The target is the ECF sigma factor from Myoviridae sp. ctzS633.

Target sequence: MNIRTDFTAPEVEYFREQCNFTRQQRAIFDLRVSDHSIIEVCDLLHISEATVGREIQKIKHKIVRVL

Starting binder: SEEEDFKEYLDKLIKKLKRMLKKSKDEKEKRIIRETIKVMKEAAKVEADDVEKFKKLLRRLQRLLAEAGGFPKTALIIKYIILLIKDMIEAAMQ

In silico complex, binder last:
Amino acid sequence: MNIRTDFTAPEVEYFREQCNFTRQQRAIFDLRVSDHSIIEVCDLLHISEATVGREIQKIKHKIVRVL
Amino acid sequence: SEEEDFKEYLDKLIKKLKRMLKKSKDEKEKRIIRETIKVMKEAAKVEADDVEKFKKLLRRLQRLLAEAGGFPKTALIIKYIILLIKDMIEAAMQ
């Protein structure tokens, strides 16, 4: 999920405001918006790839709900 | 699984686009929505490892996005579908 290159800044802010991300989901979302790889997200947040993958799917579900 | 989630996202967005199609008053937007739904139905049937088929569908969506400049809600949905397909391609190439 590479949000930075596909969405405008207002669109990204709309997702931040409307998706009701958990603290962890918001941290993952913000790092992906800043073009960090999945491996970098894992390293920076000290969480497993499995956890990042599960949370990204939850983020995707929340985005679908506000489209 | 990622494949199951992808199909679920597509199903939800197809339903949204069908509602938008019924409400649209613009023939250009209607055409874009119909074509987007067509691509999404094809994407739902693609084997998870079929990168070339996903790339072909991605190119069609990118053309539709270029036409959608006057329809910000439709364009946002197309952008999100493009993101979902790019994620499937990335997963298949890992």

All structures and binding effects here are model predictions, so experiments might show something different.

## Mutant 1: Glu67

The first edit takes binder glutamate 67 to alanine, in helix 3, where it has no steady contact with the target. Predicted affinity for the target: maintained. Alanine makes no contact either, so the position probably has little bearing on the interface. The starting design remains the reference.

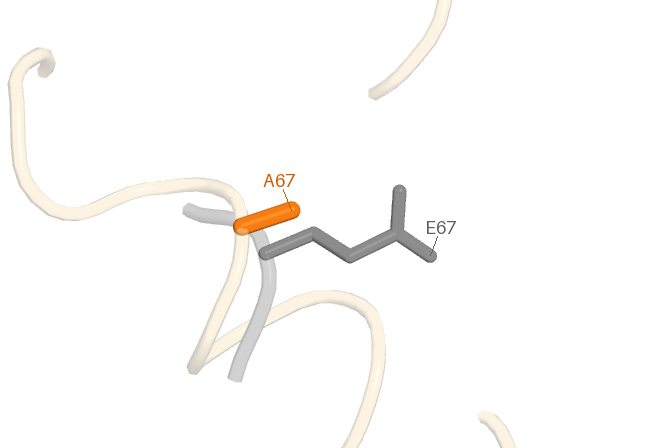
Binder glutamate 67 to alanine, with no target residue close enough to draw; close-ups show the old side chain in gray, the new one in orange and target residues in blue. Only one of the repeated predictions is pictured each time, with dashes for its possible hydrogen bonds; the discussion ignores those that don't recur across predictions.

## Mutant 2: Leu13 and Lys79

Binder Leu13, in helix 1, rests against target Val64 and Leu67, while Lys79, in helix 4, touches target Phe7 and forms a salt bridge with Glu11. When you change leucine 13 to isoleucine and lysine 79 to valine, predicted affinity falls sharply. No reliable bound arrangement emerges. Valine cannot form the salt bridge, and both replacements are beta-branched, which can strain a helix, but their effects cannot be separated. Neither is kept.

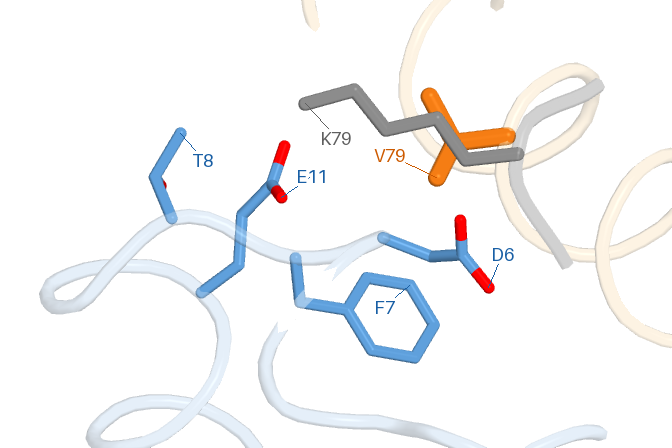
Binder lysine 79 to valine, beside target Asp6, Phe7, Thr8 and Glu11.

## Mutant 3: Leu76 and Leu83

Two edits shorten side chains on binder helix 4: leucine 76 to threonine and leucine 83 to valine. Leu76 touches target Phe7, Glu11 and Leu67, and Leu83 touches target Met1, Ile3 and Phe7. The pair compromises predicted affinity and is dropped.

Thr76 keeps Phe7 and hydrogen-bonds to Glu11 but loses Leu67, while Val83 touches only Met1 and Asp6. Reduced hydrophobic coverage at either position could be responsible.

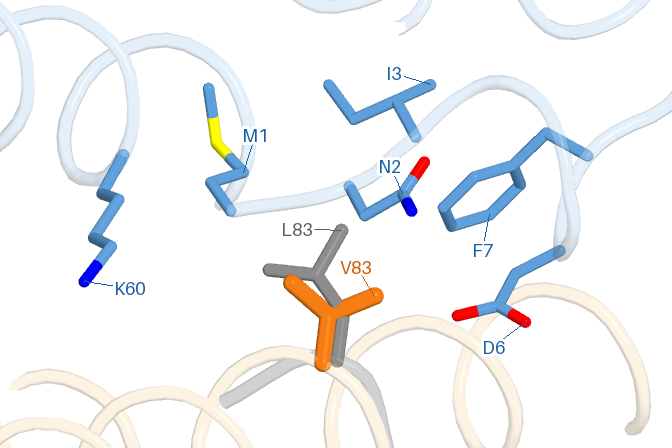
Binder leucine 83 to valine, among target Met1, Asn2, Ile3, Asp6, Phe7 and Lys60.

## Mutant 4: Asp87

Next is aspartate 87 to phenylalanine, in binder helix 4. The aspartate touches target Met1, hydrogen-bonds to its backbone and forms a salt bridge with target Lys60. Predicted affinity: much worse. The ring still meets both residues but can make neither polar interaction, and binder Asp5 and Leu84 lose their contacts too. This spot appears to need the carboxylate, so Asp87 stays.

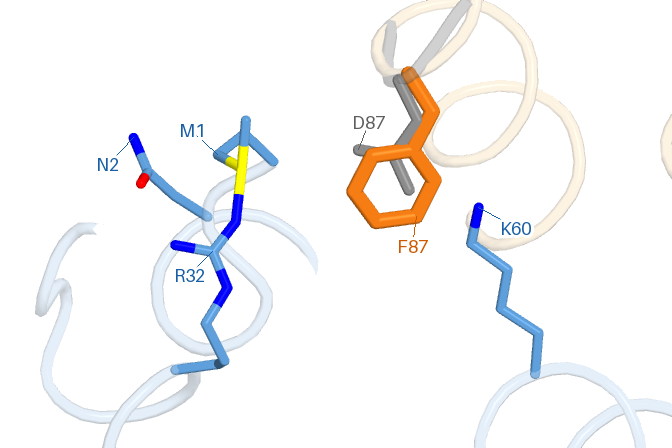
Binder aspartate 87 to phenylalanine, near target Met1, Asn2, Arg32 and Lys60.

## Mutant 5: Tyr80

Binder Tyr80, in helix 4, nestles among target Phe7, Ile63, Val64 and Leu67 and hydrogen-bonds to the backbone of Lys60. When you change tyrosine 80 to lysine, predicted affinity plummets. The complex can no longer be modelled with confidence. The likely cause is that a flexible, charged chain cannot replace a ring in such hydrophobic surroundings. The reference is unchanged.

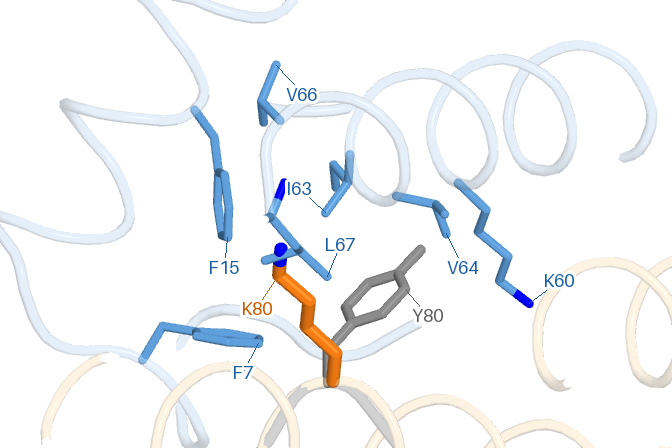
Binder tyrosine 80 to lysine, laid onto the earlier pose among target Phe7, Lys60, Ile63, Val64 and Leu67.

## Mutant 6: Tyr9

This edit takes tyrosine 9 to lysine in binder helix 1. The tyrosine hydrogen-bonds to target Gln57, including its backbone, and lies against Lys60, His61 and Val64. The edit severely weakens predicted affinity and is discarded.

Lysine keeps the same neighbours but loses the backbone bond, and binder Leu83 slips off target Ile3 and Phe7. A positive charge beside target Lys60 is plausibly unfavorable.

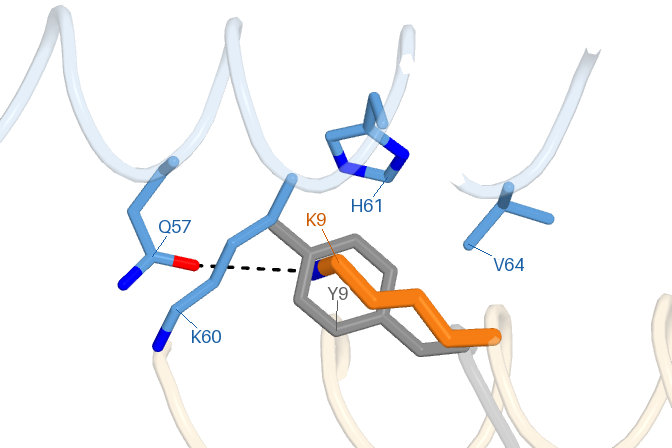
Binder tyrosine 9 to lysine, facing target Gln57, Lys60, His61 and Val64.

## Mutant 7: Leu76

Here binder leucine 76 goes to valine, at its contact with target Phe7, Glu11 and Leu67. Predicted affinity: about the same. Valine reaches the same residues, although binder Asp5 lets go of target Gln57 and Leu83 of Phe7. A smaller nonpolar side chain seems sufficient here, but with no gain the reference keeps leucine.

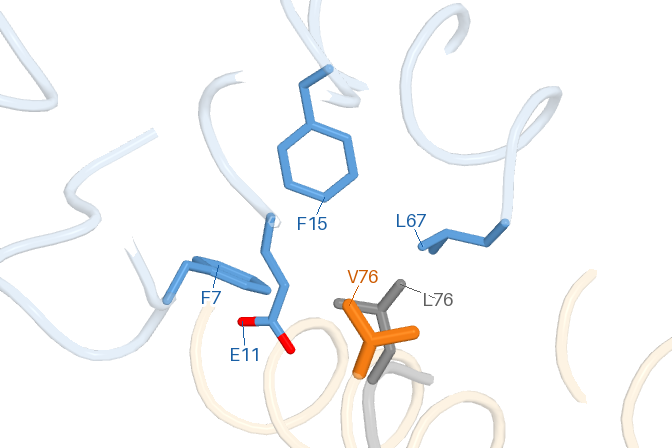
Binder leucine 76 to valine, beside target Phe7, Glu11, Phe15 and Leu67.

## Mutant 8: Leu76

Binder Leu76 again starts out against target Phe7, Glu11 and Leu67. When you change leucine 76 to arginine, predicted affinity falls. Arginine retains those neighbours and adds a hydrogen bond to the Leu67 backbone, but binder Tyr9 loses target Val64 and Leu13 loses Leu67. The long, charged side chain may displace helix 1, costing more than the bond returns. It is not kept.

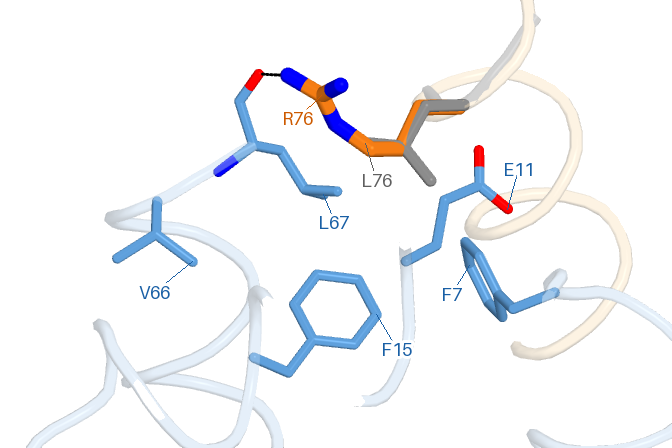
Binder leucine 76 to arginine, near target Phe7, Glu11, Phe15, Val66 and Leu67.

## Mutant 9: Tyr9 and Lys79

This mutant combines tyrosine 9 to glutamine with lysine 79 to histidine. Binder Tyr9 spans target Gln57, Lys60, His61 and Val64, and Lys79 meets target Phe7 and Glu11. The combination badly compromises predicted affinity and is set aside.

Gln9 touches only Lys60, binder Leu13 loses target Val64, and His79 trades the Glu11 salt bridge for a hydrogen bond. Either the thinner packing or the weaker charge pairing could explain the loss.

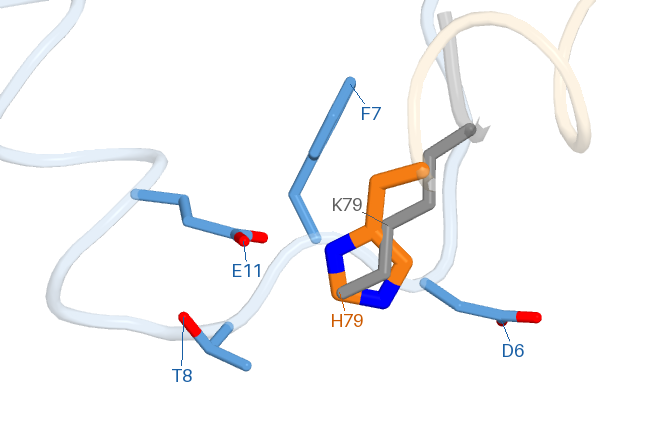
Binder lysine 79 to histidine, beside target Asp6, Phe7, Thr8 and Glu11.

## Mutant 10: Leu84

The edit is leucine 84 to phenylalanine, in binder helix 4, where the leucine leans on target Lys60. Predicted affinity: far lower. Phenylalanine still touches Lys60, and binder Lys16 gains target Leu67, but Asp5 loses target Gln57 and Leu83 loses Ile3. The ring may be too bulky, though these shifts alone do not explain so large a drop. Leu84 stays.

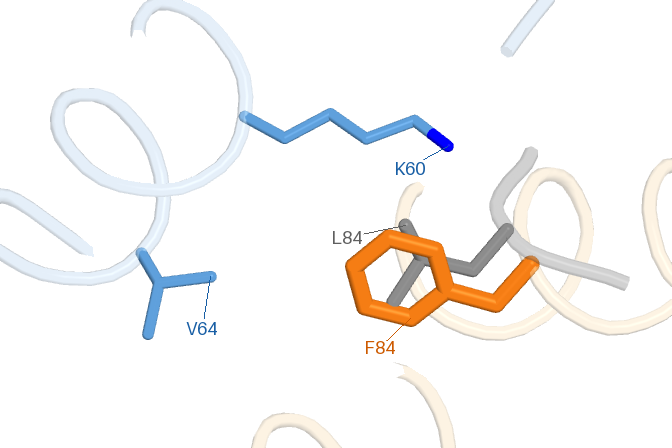
Binder leucine 84 to phenylalanine, next to target Lys60 and Val64.

## Mutant 11: Tyr9

Binder Tyr9 hydrogen-bonds to target Gln57 and covers Lys60, His61 and Val64. When you change tyrosine 9 to leucine, predicted affinity rises, and this mutant becomes the reference.

Leucine gives up the Gln57 bonds and sits against Lys60 and His61. Binder Asp5 gains a hydrogen bond to target His61 and Lys16 reaches target Leu67, while Leu13 loses Leu67. A compact nonpolar side chain, unlike lysine or glutamine, may let helix 1 settle more favorably.

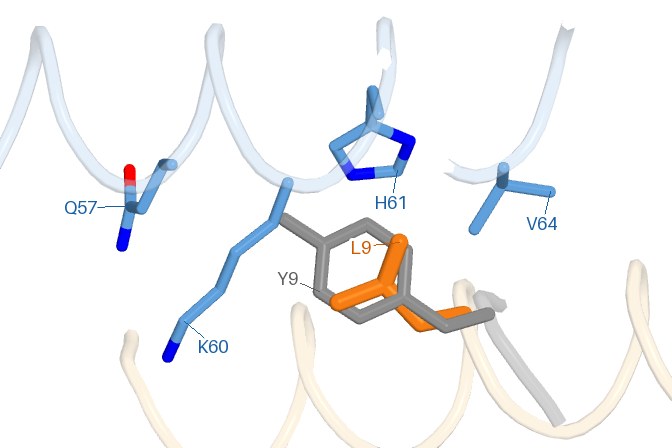
Binder tyrosine 9 to leucine, facing target Gln57, Lys60, His61 and Val64.

## Mutant 12: Asp5 and Leu84

On the Leu9 reference, aspartate 5 goes to serine and leucine 84 to tyrosine. Binder Asp5, in helix 1, touches target Gln57 and hydrogen-bonds to His61, while Leu84 meets target Lys60. These edits greatly reduce predicted affinity and are dropped.

Ser5 has no lasting contact, and binder Glu8 also loses His61. Tyr84 stays against Lys60, but binder Leu9 leaves it. Crowding at 84 would fit the phenylalanine result, although the serine may contribute too.

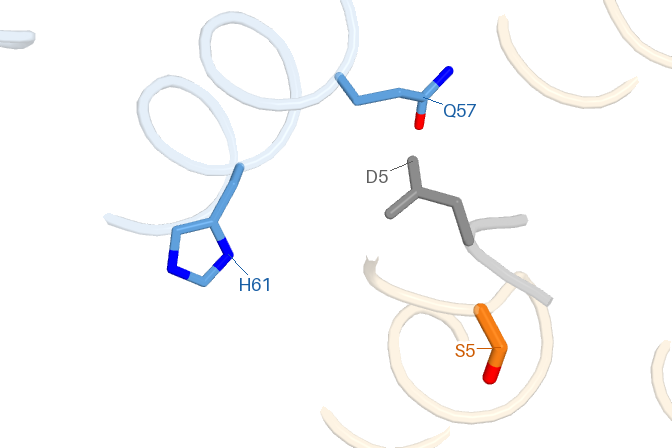
Binder aspartate 5 to serine, near target Gln57 and His61.

## Mutant 13: Lys73 and Tyr80

Two edits fall in binder helix 4: lysine 73 to arginine and tyrosine 80 to lysine. Lys73 only grazes target Leu67, whereas Tyr80 fills the patch around target Phe7, Ile63, Val64 and Leu67. Predicted affinity: greatly reduced. Again there is no trustworthy model of the complex. Lys80 did the same alone, making it the probable cause. Neither edit is carried forward.

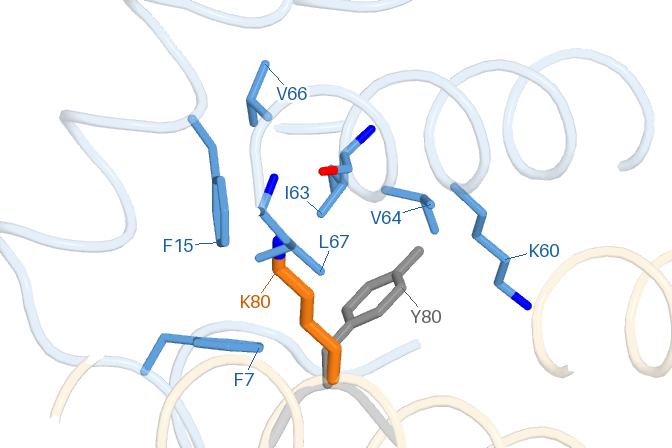
Binder tyrosine 80 to lysine, overlaid on the earlier pose with target Phe7, Lys60, Ile63, Val64 and Leu67.

## Mutant 14: Leu9 and Glu90

Binder Leu9 contacts target Lys60 and His61, and Glu90, in helix 4, just brushes target Met1 and Arg32. When you change leucine 9 to tryptophan and glutamate 90 to aspartate, predicted affinity drops steeply.

Trp9 keeps both neighbours and hydrogen-bonds to His61, but binder Asp5 and Glu8 come away from that histidine, and Asp90 makes no steady contact. The large ring may push helix 1 outward, though the edits are not tested separately. The reference stands.

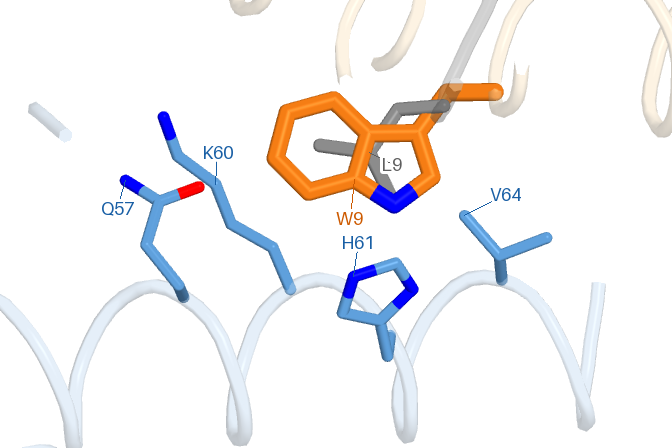
Binder leucine 9 to tryptophan, facing target Gln57, Lys60, His61 and Val64.

## Mutant 15: Phe71

This edit takes phenylalanine 71 to glycine, in a binder loop where the ring has no consistent target contact. It spares predicted affinity. Glycine makes no contact either, so the position seems to lie outside the interface. The reference keeps phenylalanine.

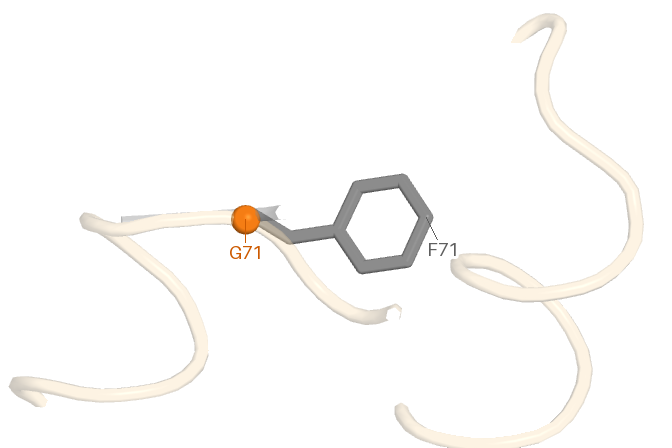
Binder phenylalanine 71 to glycine, with no target residue near enough to show.

## Mutant 16: Lys73

Now lysine 73 to arginine is tried alone, where the binder lysine lightly touches target Leu67. Predicted affinity: essentially unchanged. Arginine hydrogen-bonds to the Leu67 backbone and binder Lys16 gains target Val64, but a bond at the rim, competing with water, probably adds little. This supports Lys80 as the problem in mutant 13. Arg73 is not adopted.

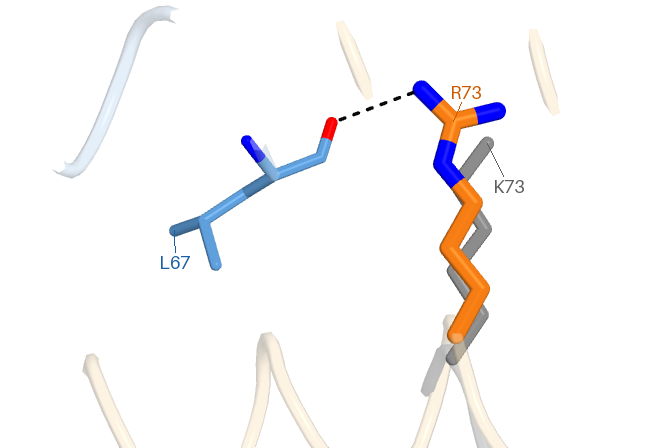
Binder lysine 73 to arginine, beside target Leu67.

## Mutant 17: Lys12

Binder Lys12, in helix 1, hydrogen-bonds to target His61 and lies against His61 and Val64. When you change lysine 12 to threonine, predicted affinity holds. Threonine keeps only Val64, which binder Leu9 now also reaches. The lysine's hydrogen bond appears dispensable, perhaps because that packing compensates. The reference retains Lys12.

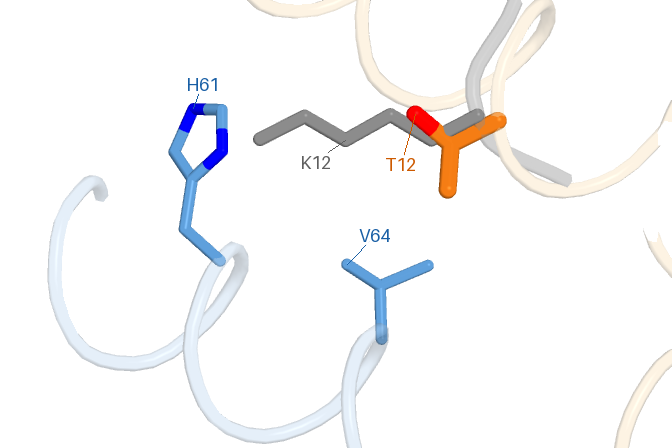
Binder lysine 12 to threonine, near target His61 and Val64.

## Mutant 18: Ile32 and Leu83

This mutant pairs isoleucine 32 to valine with leucine 83 to methionine. Binder Ile32, in helix 2, has no steady target contact, while Leu83 touches target Met1, Ile3 and Phe7. The pair boosts predicted affinity and becomes the reference.

Val32 remains off the interface, and Met83 touches Met1 and Phe7 but not Ile3, so the contacts do not explain the gain. Flexible methionine might fit this surface better, or valine might adjust the binder's own packing; neither edit can be credited alone.

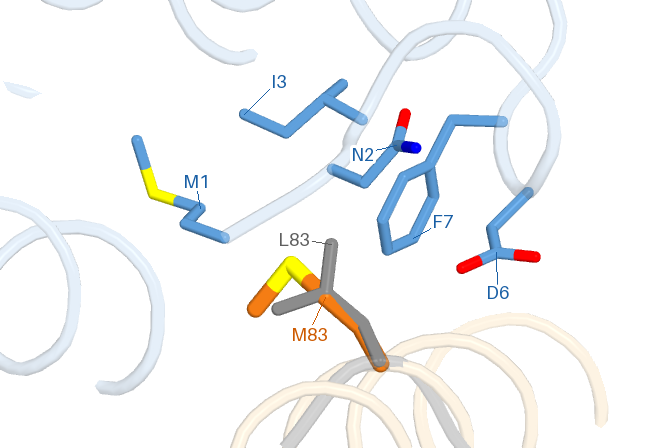
Binder leucine 83 to methionine, among target Met1, Asn2, Ile3, Asp6 and Phe7.

## The final design

The best design is mutant 18, carrying tyrosine 9 to leucine, isoleucine 32 to valine and leucine 83 to methionine. It is predicted to bind far better than the start, with a confidently modelled interface.

Final binder: SEEEDFKELLDKLIKKLKRMLKKSKDEKEKRVIRETIKVMKEAAKVEADDVEKFKKLLRRLQRLLAEAGGFPKTALIIKYIIMLIKDMIEAAMQ

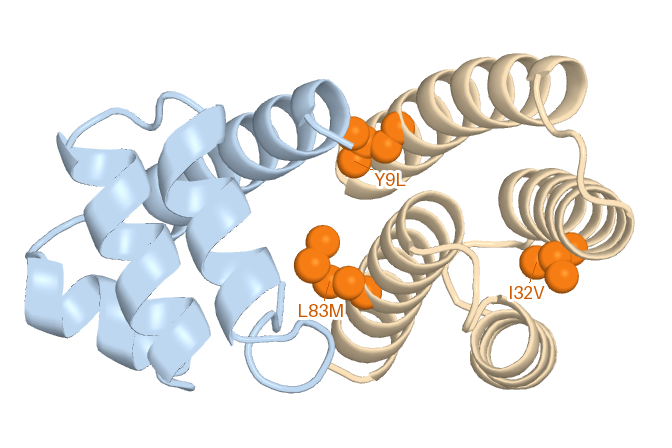
The final complex, with the target in pale blue, the binder in pale orange and side chains that differ from the start as orange spheres.

## What this target wants

The predictions favor a hydrophobic center on binder helix 4. Keep Tyr80 against target Phe7, Ile63, Val64 and Leu67, flanked by leucine or valine at 76, methionine at 83 (tested only alongside Val32) and leucine at 84. Around that center they favor complementary charges, most clearly binder Asp87 against target Lys60 and the Met1 backbone. Binder Lys79 and Lys86 also pair with target Glu11 and Asp6, respectively, though neither is tested alone.

On helix 1, the predictions favor a medium-sized nonpolar residue at 9, facing target Lys60, His61 and Val64, with binder Leu13 on Val64 and Asp5 bonding to His61. Binder positions 12, 67, 71 and 73 tolerate the edits tried.

Avoid positive charge at binder positions 9, 76 and 80, and aromatic rings at 84 and 87. Tryptophan at 9 is also suspect. An added hydrogen bond does not by itself improve predicted affinity, particularly when neighbouring contacts are lost.